# Shaping a minibinder against a WH1 domain

The surface covered by this binder was a stretch of β-sheet, partly hydrophobic and partly polar, bordered by loops and short helical segments. It belongs to a WH1 domain-containing protein from Rhabditida. The 84-residue binder laid its first helix across the sheet, with strands and loops reaching the edges.

Target sequence: MAHVDTAYRRGVGADSGRERRKKPKPANTGSNLLTDDENQRLYVLLGGDSVSLAAGVVQLLATDGDHSRWQAKNIGVVSLVKDYNRRVYVLKLFEIYKQTSPWEQILYKNFRVKTNSIHQELLTFEGDYCMYGLNFSSRDEAVNFKVHLDKRYEQEQKTSVQKAPS

Starting binder: MKKKVRLKKNGKEVIKEFPSLEAFFKFVFFVNSASLQDSEEEALEEFKKQLKEYEGKLSEEEKEELKEAYMEAFKNGKVEVVKE

Computed backbone of the complex, before any changes:
Amino acid sequence: MAHVDTAYRRGVGADSGRERRKKPKPANTGSNLLTDDENQRLYVLLGGDSVSLAAGVVQLLATDGDHSRWQAKNIGVVSLVKDYNRRVYVLKLFEIYKQTSPWEQILYKNFRVKTNSIHQELLTFEGDYCMYGLNFSSRDEAVNFKVHLDKRYEQEQKTSVQKAPS
Amino acid sequence: MKKKVRLKKNGKEVIKEFPSLEAFFKFVFFVNSASLQDSEEEALEEFKKQLKEYEGKLSEEEKEELKEAYMEAFKNGKVEVVKE
């Protein structure tokens, strides 16, 4: 078949199709603070071998070596990326107005972010070189971003304990 | 569609539009960094430090607008982005 149309078809029982059995990638998620055209720029930078699972408009902060102060680094759109080529989850910051991606953090085993009740829009974590902060412009985007990270952590914990044969 | 923020200026609500995504990001994150400061004195010091990046690029009116927005964000929280 010919399993082509969306419909499962109109008046045709059981059918069919097909391309969908190849486990298509999830649709990319952008930021609600961006227009569709601006989010499309994000998806172009992301590339076809990755998917954005969550996104938000942030300022990246990093600590100095003694953790005494946040230093502002880059501004842009952060995305939780599933990278199919490297087979990792990674946080990537995209400067879509410059068409660059100047920063990433691969999610190591047991990766989690912290927040606090006063500044829920600030997500913090220990990165490869220092403590990092994602200072979201929107609290709603920060909360949603954390939900996705926590789900990944819990899925990781389940997979690490279960040994499925197939 | 142009990005917009809602500001208070002299006690009156004003809508500011931006000519580019870069201008929007720079403004929003400049202003919202105020919420990271521990005191008004530190906020003013940080404002002056960051303003150097814009040396010669802003009119006096623009500098005053930016200062008011920054101190409002320090006192009352991050600037409100308007989607339409």
């Amino acid at each position: 078949m010919a399993h082509v149309d969306t419909a499962y078809r109109r008046g045709v029982g059981a059918d069919s199709g097909r391309e969908r059995r190849k486990k298509p990638k999830p649709a990319n998620t952008g930021s609600n603070l961006l227009t569709d055209d601006e989010n499309q720029r994000l998806y172009v930078l992301l590339g076809g071998d990755s998917v954005s699972l969550a996104a938000g408009v942030v300022q990246l902060l990093a600590t100095d070596g003694d953790h005494s102060r946040w230093q502002a680094k880059n501004i842009g759109v952060v995305s939780l990326v599933k990278d199919y080529n490297r087979r990792v989850y990674v946080l990537k910051l995209f400067e879509i107005y410059k068409q660059t991606s100047p920063w990433e953090q691969i999610l190591y085993k047991n990766f989690r972010v912290k927040t606090n009740s006063i500044h829920q829009e600030l997500l913090t974590f220990e990165g490869d070189y220092c403590m990092y902060g994602l200072n979201f412009s929107s609290r709603d985007e920060a909360v949603n971003f954390k939900v996705h990270l926590d789900k990944r952590y819990e899925q990781e914990q389940k997979t690490s304990v279960q040994k499925a044969p197939s | 569609m142009k990005k917009k923020v809602r500001l208070k200026k002299n006690g009156k609500e004003v809508i500011k539009e931006f000519p580019s995504l870069e201008a929007f990001f720079k403004f929003v994150f400049f202003v919202n960094s105020a919420s990271l400061q521990d005191s008004e004195e530190e906020a003013l010091e940080e404002f002056k430090k960051q303003l150097k990046e814009y040396e010669g690029k802003l009119s006096e009116e623009e500098k005053e607008e930016l200062k008011e927005a920054y101190m409002e964000a320090f006192k009352n929280g991050k600037v409100e982005v308007v989607k339409e």

Nothing was measured in a lab: all structures and effects were computed predictions. Every mutant was made from, and compared with, the best design so far. Mutations always refer to binder residues.

## The first helix over the sheet

F25->Q replaced a ring that packed against the target's L34, V57, I75, G76 and Y97. A large loss was predicted, and the mutant had no reliable placement on the target. Glutamine probably could not cover this hydrophobic patch, and burying an amide without hydrogen-bond partners is costly.

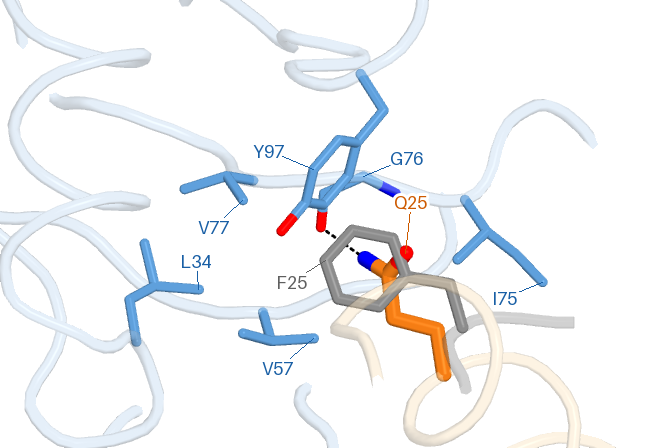
F25->Q beside target L34, V57, I75, G76, V77 and Y97, with the old side chain gray, the new one orange and target residues blue. Dashes in these pictures mark polar contacts in a single prediction; some don't hold up in repeat predictions, and the text doesn't count them.

E22->I changed a glutamate that rested against the target's Y97. This was predicted to be severely damaging, and no convincing complex emerged. A short, β-branched side chain may have suited both the helix and the contact with tyrosine poorly.

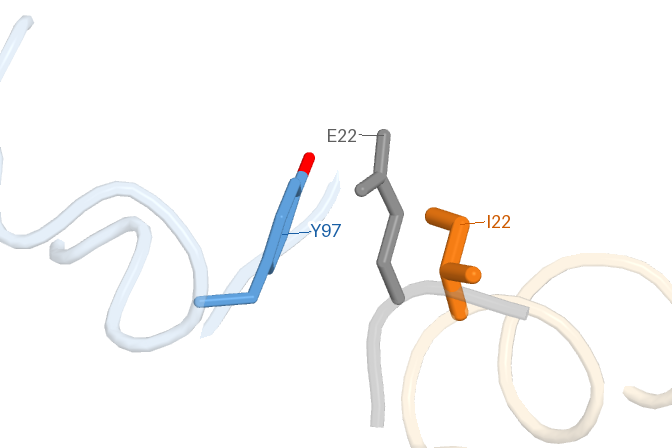
E22->I next to target Y97.

F29->L put a smaller hydrophobe in place of a ring touching the target's V57, V58, Q59 and I75. It was expected to hurt, and the binder's position became uncertain. Leucine may have given up some of the ring's packing while offering nothing to the polar Q59.

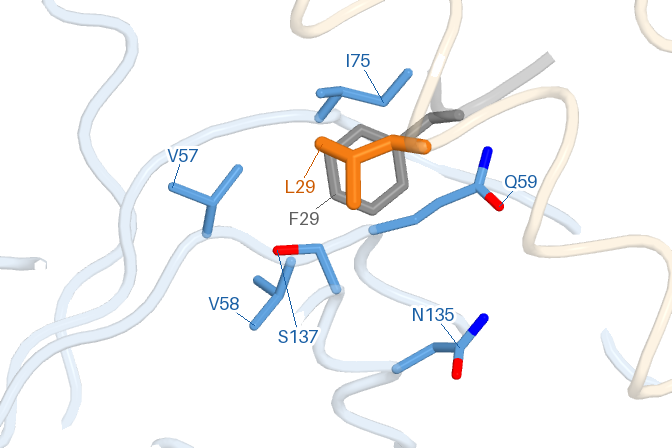
F29->L with target V57, V58, Q59, I75, N135 and S137.

## The loop lysine

K78->M altered a loop residue that packed on the target's E121 and hydrogen-bonded to N135 and the backbone of F136. The mutation was expected to reduce affinity sharply, and it left no trustworthy pose. Methionine has roughly lysine's reach but lacks its charged amino group, which suggested that the polar tip mattered.

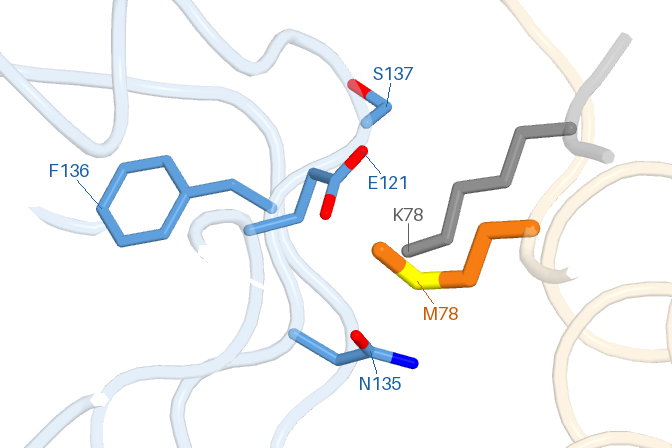
K78->M near target E121, N135, F136 and S137.

## The far end of the helix

L36->Y enlarged a side chain that only grazed the target's L61 and N135. The result was a predicted loss, with no well-defined docking. A rigid ring may have been too bulky here, though such faint contacts explained little.

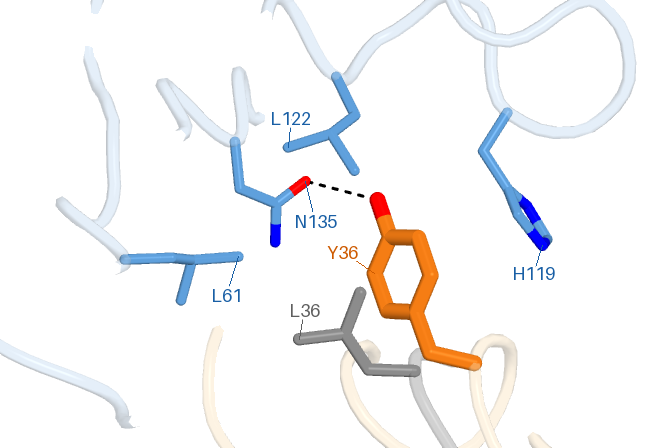
L36->Y among target L61, H119, L122 and N135.

S35->R swapped a serine in marginal contact with the target's H119 for a long, positive side chain. It was predicted to be damaging, and the complex could not be modelled with confidence. Crowding was one possibility, but the contacts gave no clear cause.

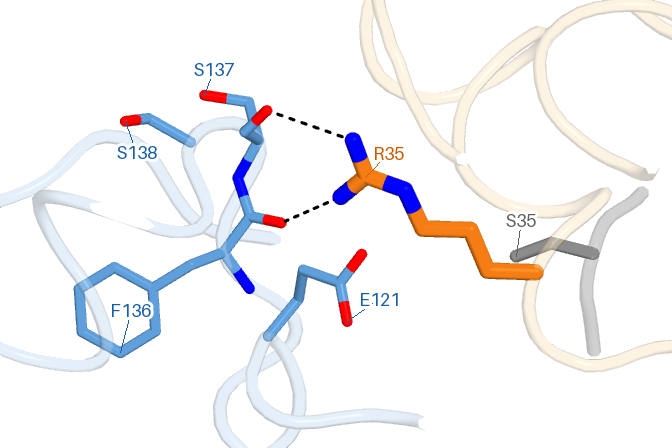
S35->R with target E121, F136, S137 and S138.

## The binder's tail

K83->E reversed the charge of a residue that hydrogen-bonded to the backbone of the target's N32. This was expected to hurt badly, and no dependable pose remained. Glutamate cannot donate a hydrogen bond as lysine does, and the added negative charge may also have been unfavorable.

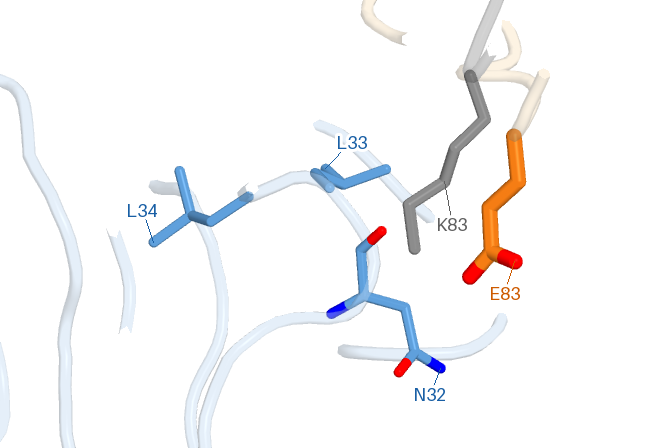
K83->E beside target N32, L33 and L34.

## Along the helix face

E22->M placed a flexible, unbranched hydrophobe where glutamate met the target's Y97. A loss was predicted, smaller than with isoleucine, and the placement was again unreliable. Since both nonpolar replacements fell short, glutamate's charge or polarity probably contributed something that the packing contact alone did not reveal.

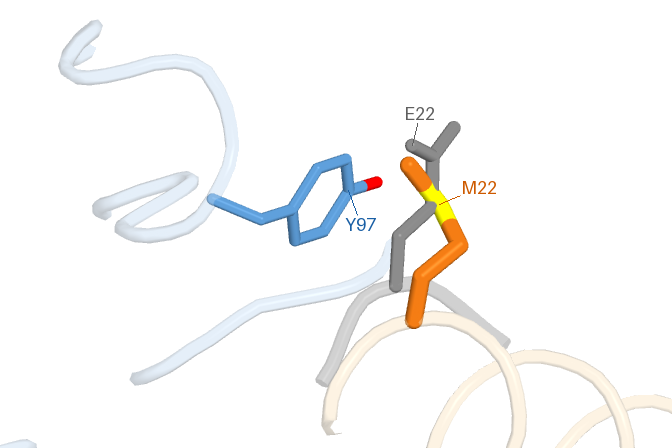
E22->M next to target Y97.

L36->S shrank the leucine that brushed the target's L61 and N135. It was predicted to be highly damaging and yielded no credible complex. Taken with the tyrosine mutant, this suggested a preference for a medium-sized hydrophobe, perhaps partly to support the binder's own helix.

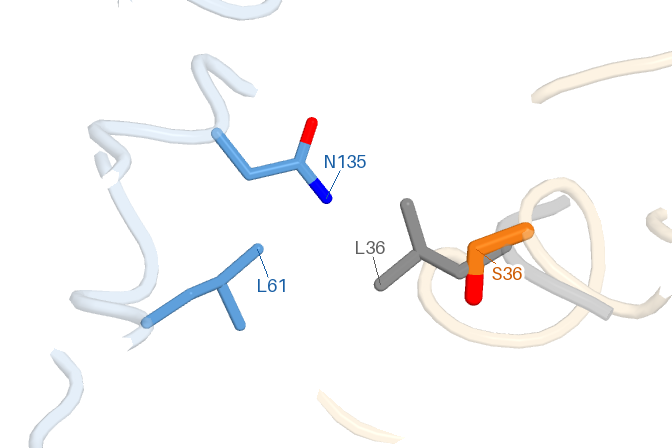
L36->S, overlaid on the earlier design's pose, with target L61 and N135.

F29->Q introduced an amide in place of the ring lying on the target's V57, V58, Q59 and I75. A large gain was predicted, and this mutant became the best design so far.

The binder shifted its pose. Q29 packed on the target's Q59 and I75 and made hydrogen bonds to Q59, one through its own backbone. The binder's F25 gained contact with V77 and I96, and its K3 packed on E38, while its K83 lost the hydrogen bond to the target's N32. Glutamine probably suited this boundary between hydrophobic and polar surface because, unlike phenylalanine or leucine, it could both pack and hydrogen-bond.

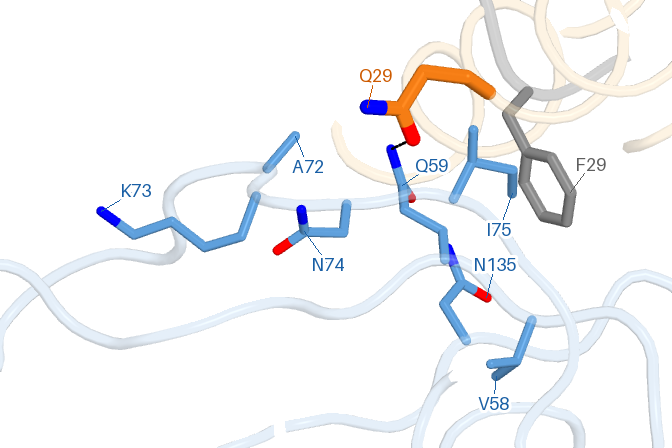
F29->Q with target V58, Q59, A72, K73, N74, I75 and N135.

S33->T, made with Q29 in place, added a methyl group to a serine that hydrogen-bonded to the target's Q59. It was predicted to be advantageous and was carried forward too. Threonine kept that bond, while the backbone bond from the binder's Q29 to Q59 disappeared. The methyl may have steadied the hydroxyl, but the contacts did not account for the gain.

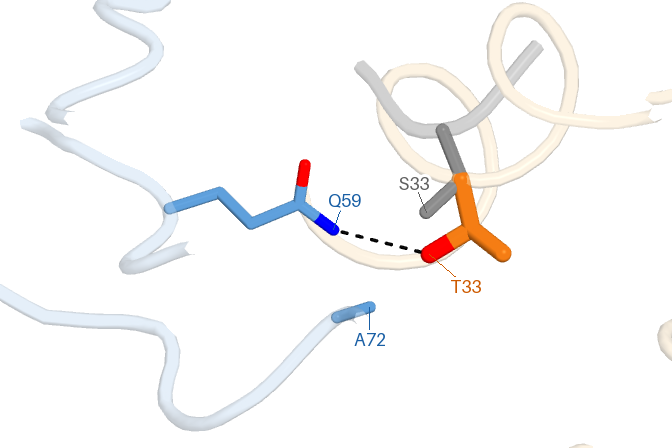
S33->T near target Q59 and A72.

L21->F enlarged a leucine that sat against the target's E38, R41, I96 and Y97. The mutation was expected to reduce affinity greatly, and the binder no longer had a well-determined position. The ring was probably too large or too rigid for the space that leucine filled.

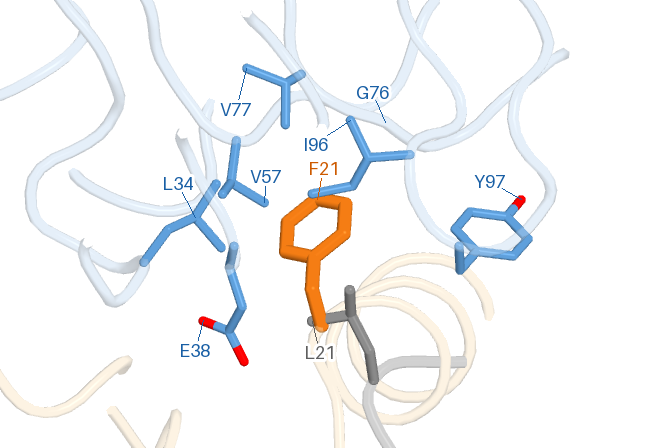
L21->F, overlaid on the earlier design's pose, with target L34, E38, V57, G76, V77, I96 and Y97.

## The loop and helix around the polar patch

K78->S shortened the lysine that reached the target's E121, N135 and F136 backbone. The outcome was a large predicted loss. Serine only skimmed the target's S137 and R139. The binder's N32 gained a backbone hydrogen bond with N135, but its Q29 and T33 both lost contact with Q59. Lysine therefore seemed to help hold the helix in position as well.

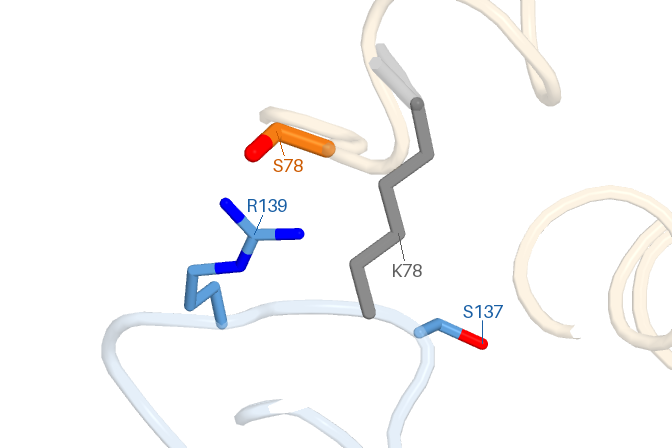
K78->S with target S137 and R139, the old binder overlaid on the new pose.

Q29->F restored the original ring while keeping T33. The glutamine it replaced packed on the target's Q59 and I75 and hydrogen-bonded to Q59 and the K73 backbone. Reverting was predicted to be strongly damaging. Phenylalanine still touched Q59 and I75 but made neither hydrogen bond. The pose moved, and the binder's L21, V28 and N32 lost their packing on the target's R41, I75 and Q59, respectively. This supported the idea that the amide set how the helix sat.

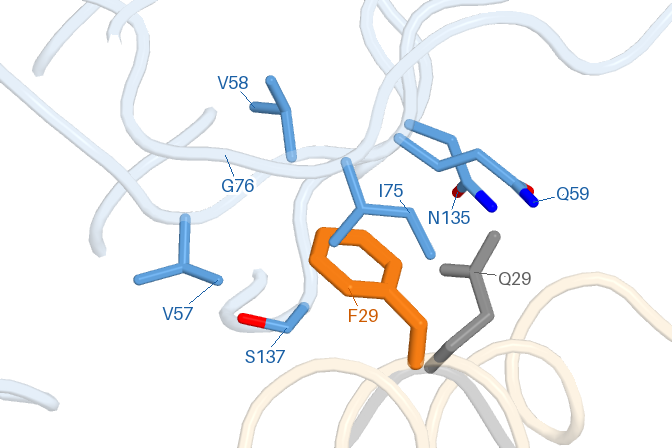
Q29->F with target V57, V58, Q59, I75, G76, N135 and S137, the old binder overlaid on the new pose.

K78->V put a short hydrophobe in place of the lysine contacting the target's E121, N135 and F136. It was expected to hurt severely. Valine still packed on E121 but made no hydrogen bonds, and the binder's Q29 lost hold of Q59. With methionine and serine also disfavored, the site appeared to need both length and a charged donor.

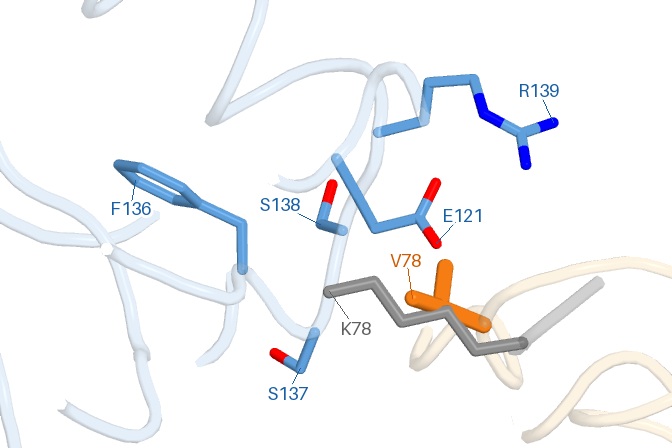
K78->V with target E121, F136, S137, S138 and R139, the old binder overlaid on the new pose.

## What this target wants

The best design overall carried F29->Q + S33->T. It showed a large predicted gain over the start, and its interface was modelled with confidence.

Final binder: MKKKVRLKKNGKEVIKEFPSLEAFFKFVQFVNTASLQDSEEEALEEFKKQLKEYEGKLSEEEKEELKEAYMEAFKNGKVEVVKE

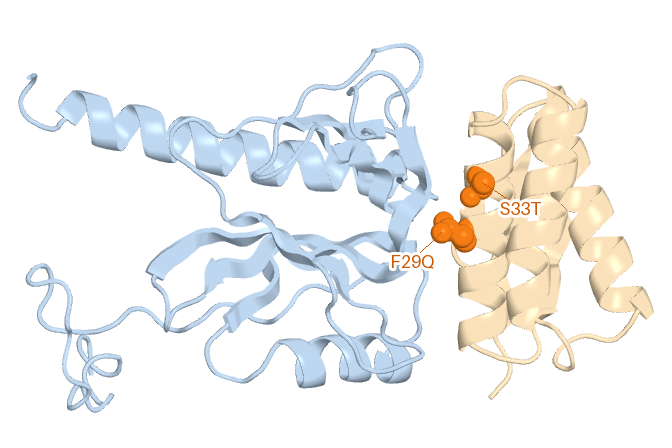
The whole final complex, with the target pale blue, the binder pale orange and the side chains that differ from the start as orange spheres.

The predictions favored a hydrophobic anchor flanked by polar contacts. The binder's F25 covered the patch around the target's L34, V57, I75, V77, I96 and Y97, with leucine at 21 and glutamate at 22 alongside. Further along the helix, the target's Q59 was best served by glutamine at 29 and threonine at 33, followed by leucine at 36 against L61. Lysine was preferred at 78, for the target's E121, N135 and F136, and at 83.

Other modelled contacts went untested: salt bridges from the binder's K3 and D38 to the target's E38 and R69, and backbone pairing between the binder's V81 and the target's S137.

On this evidence, the predictions favored avoiding glutamine at 25, hydrophobes at 22 and 29, larger side chains at 21 and 35, tyrosine or serine at 36, a negative charge at 83, and anything that removed the long, charged side chain at 78.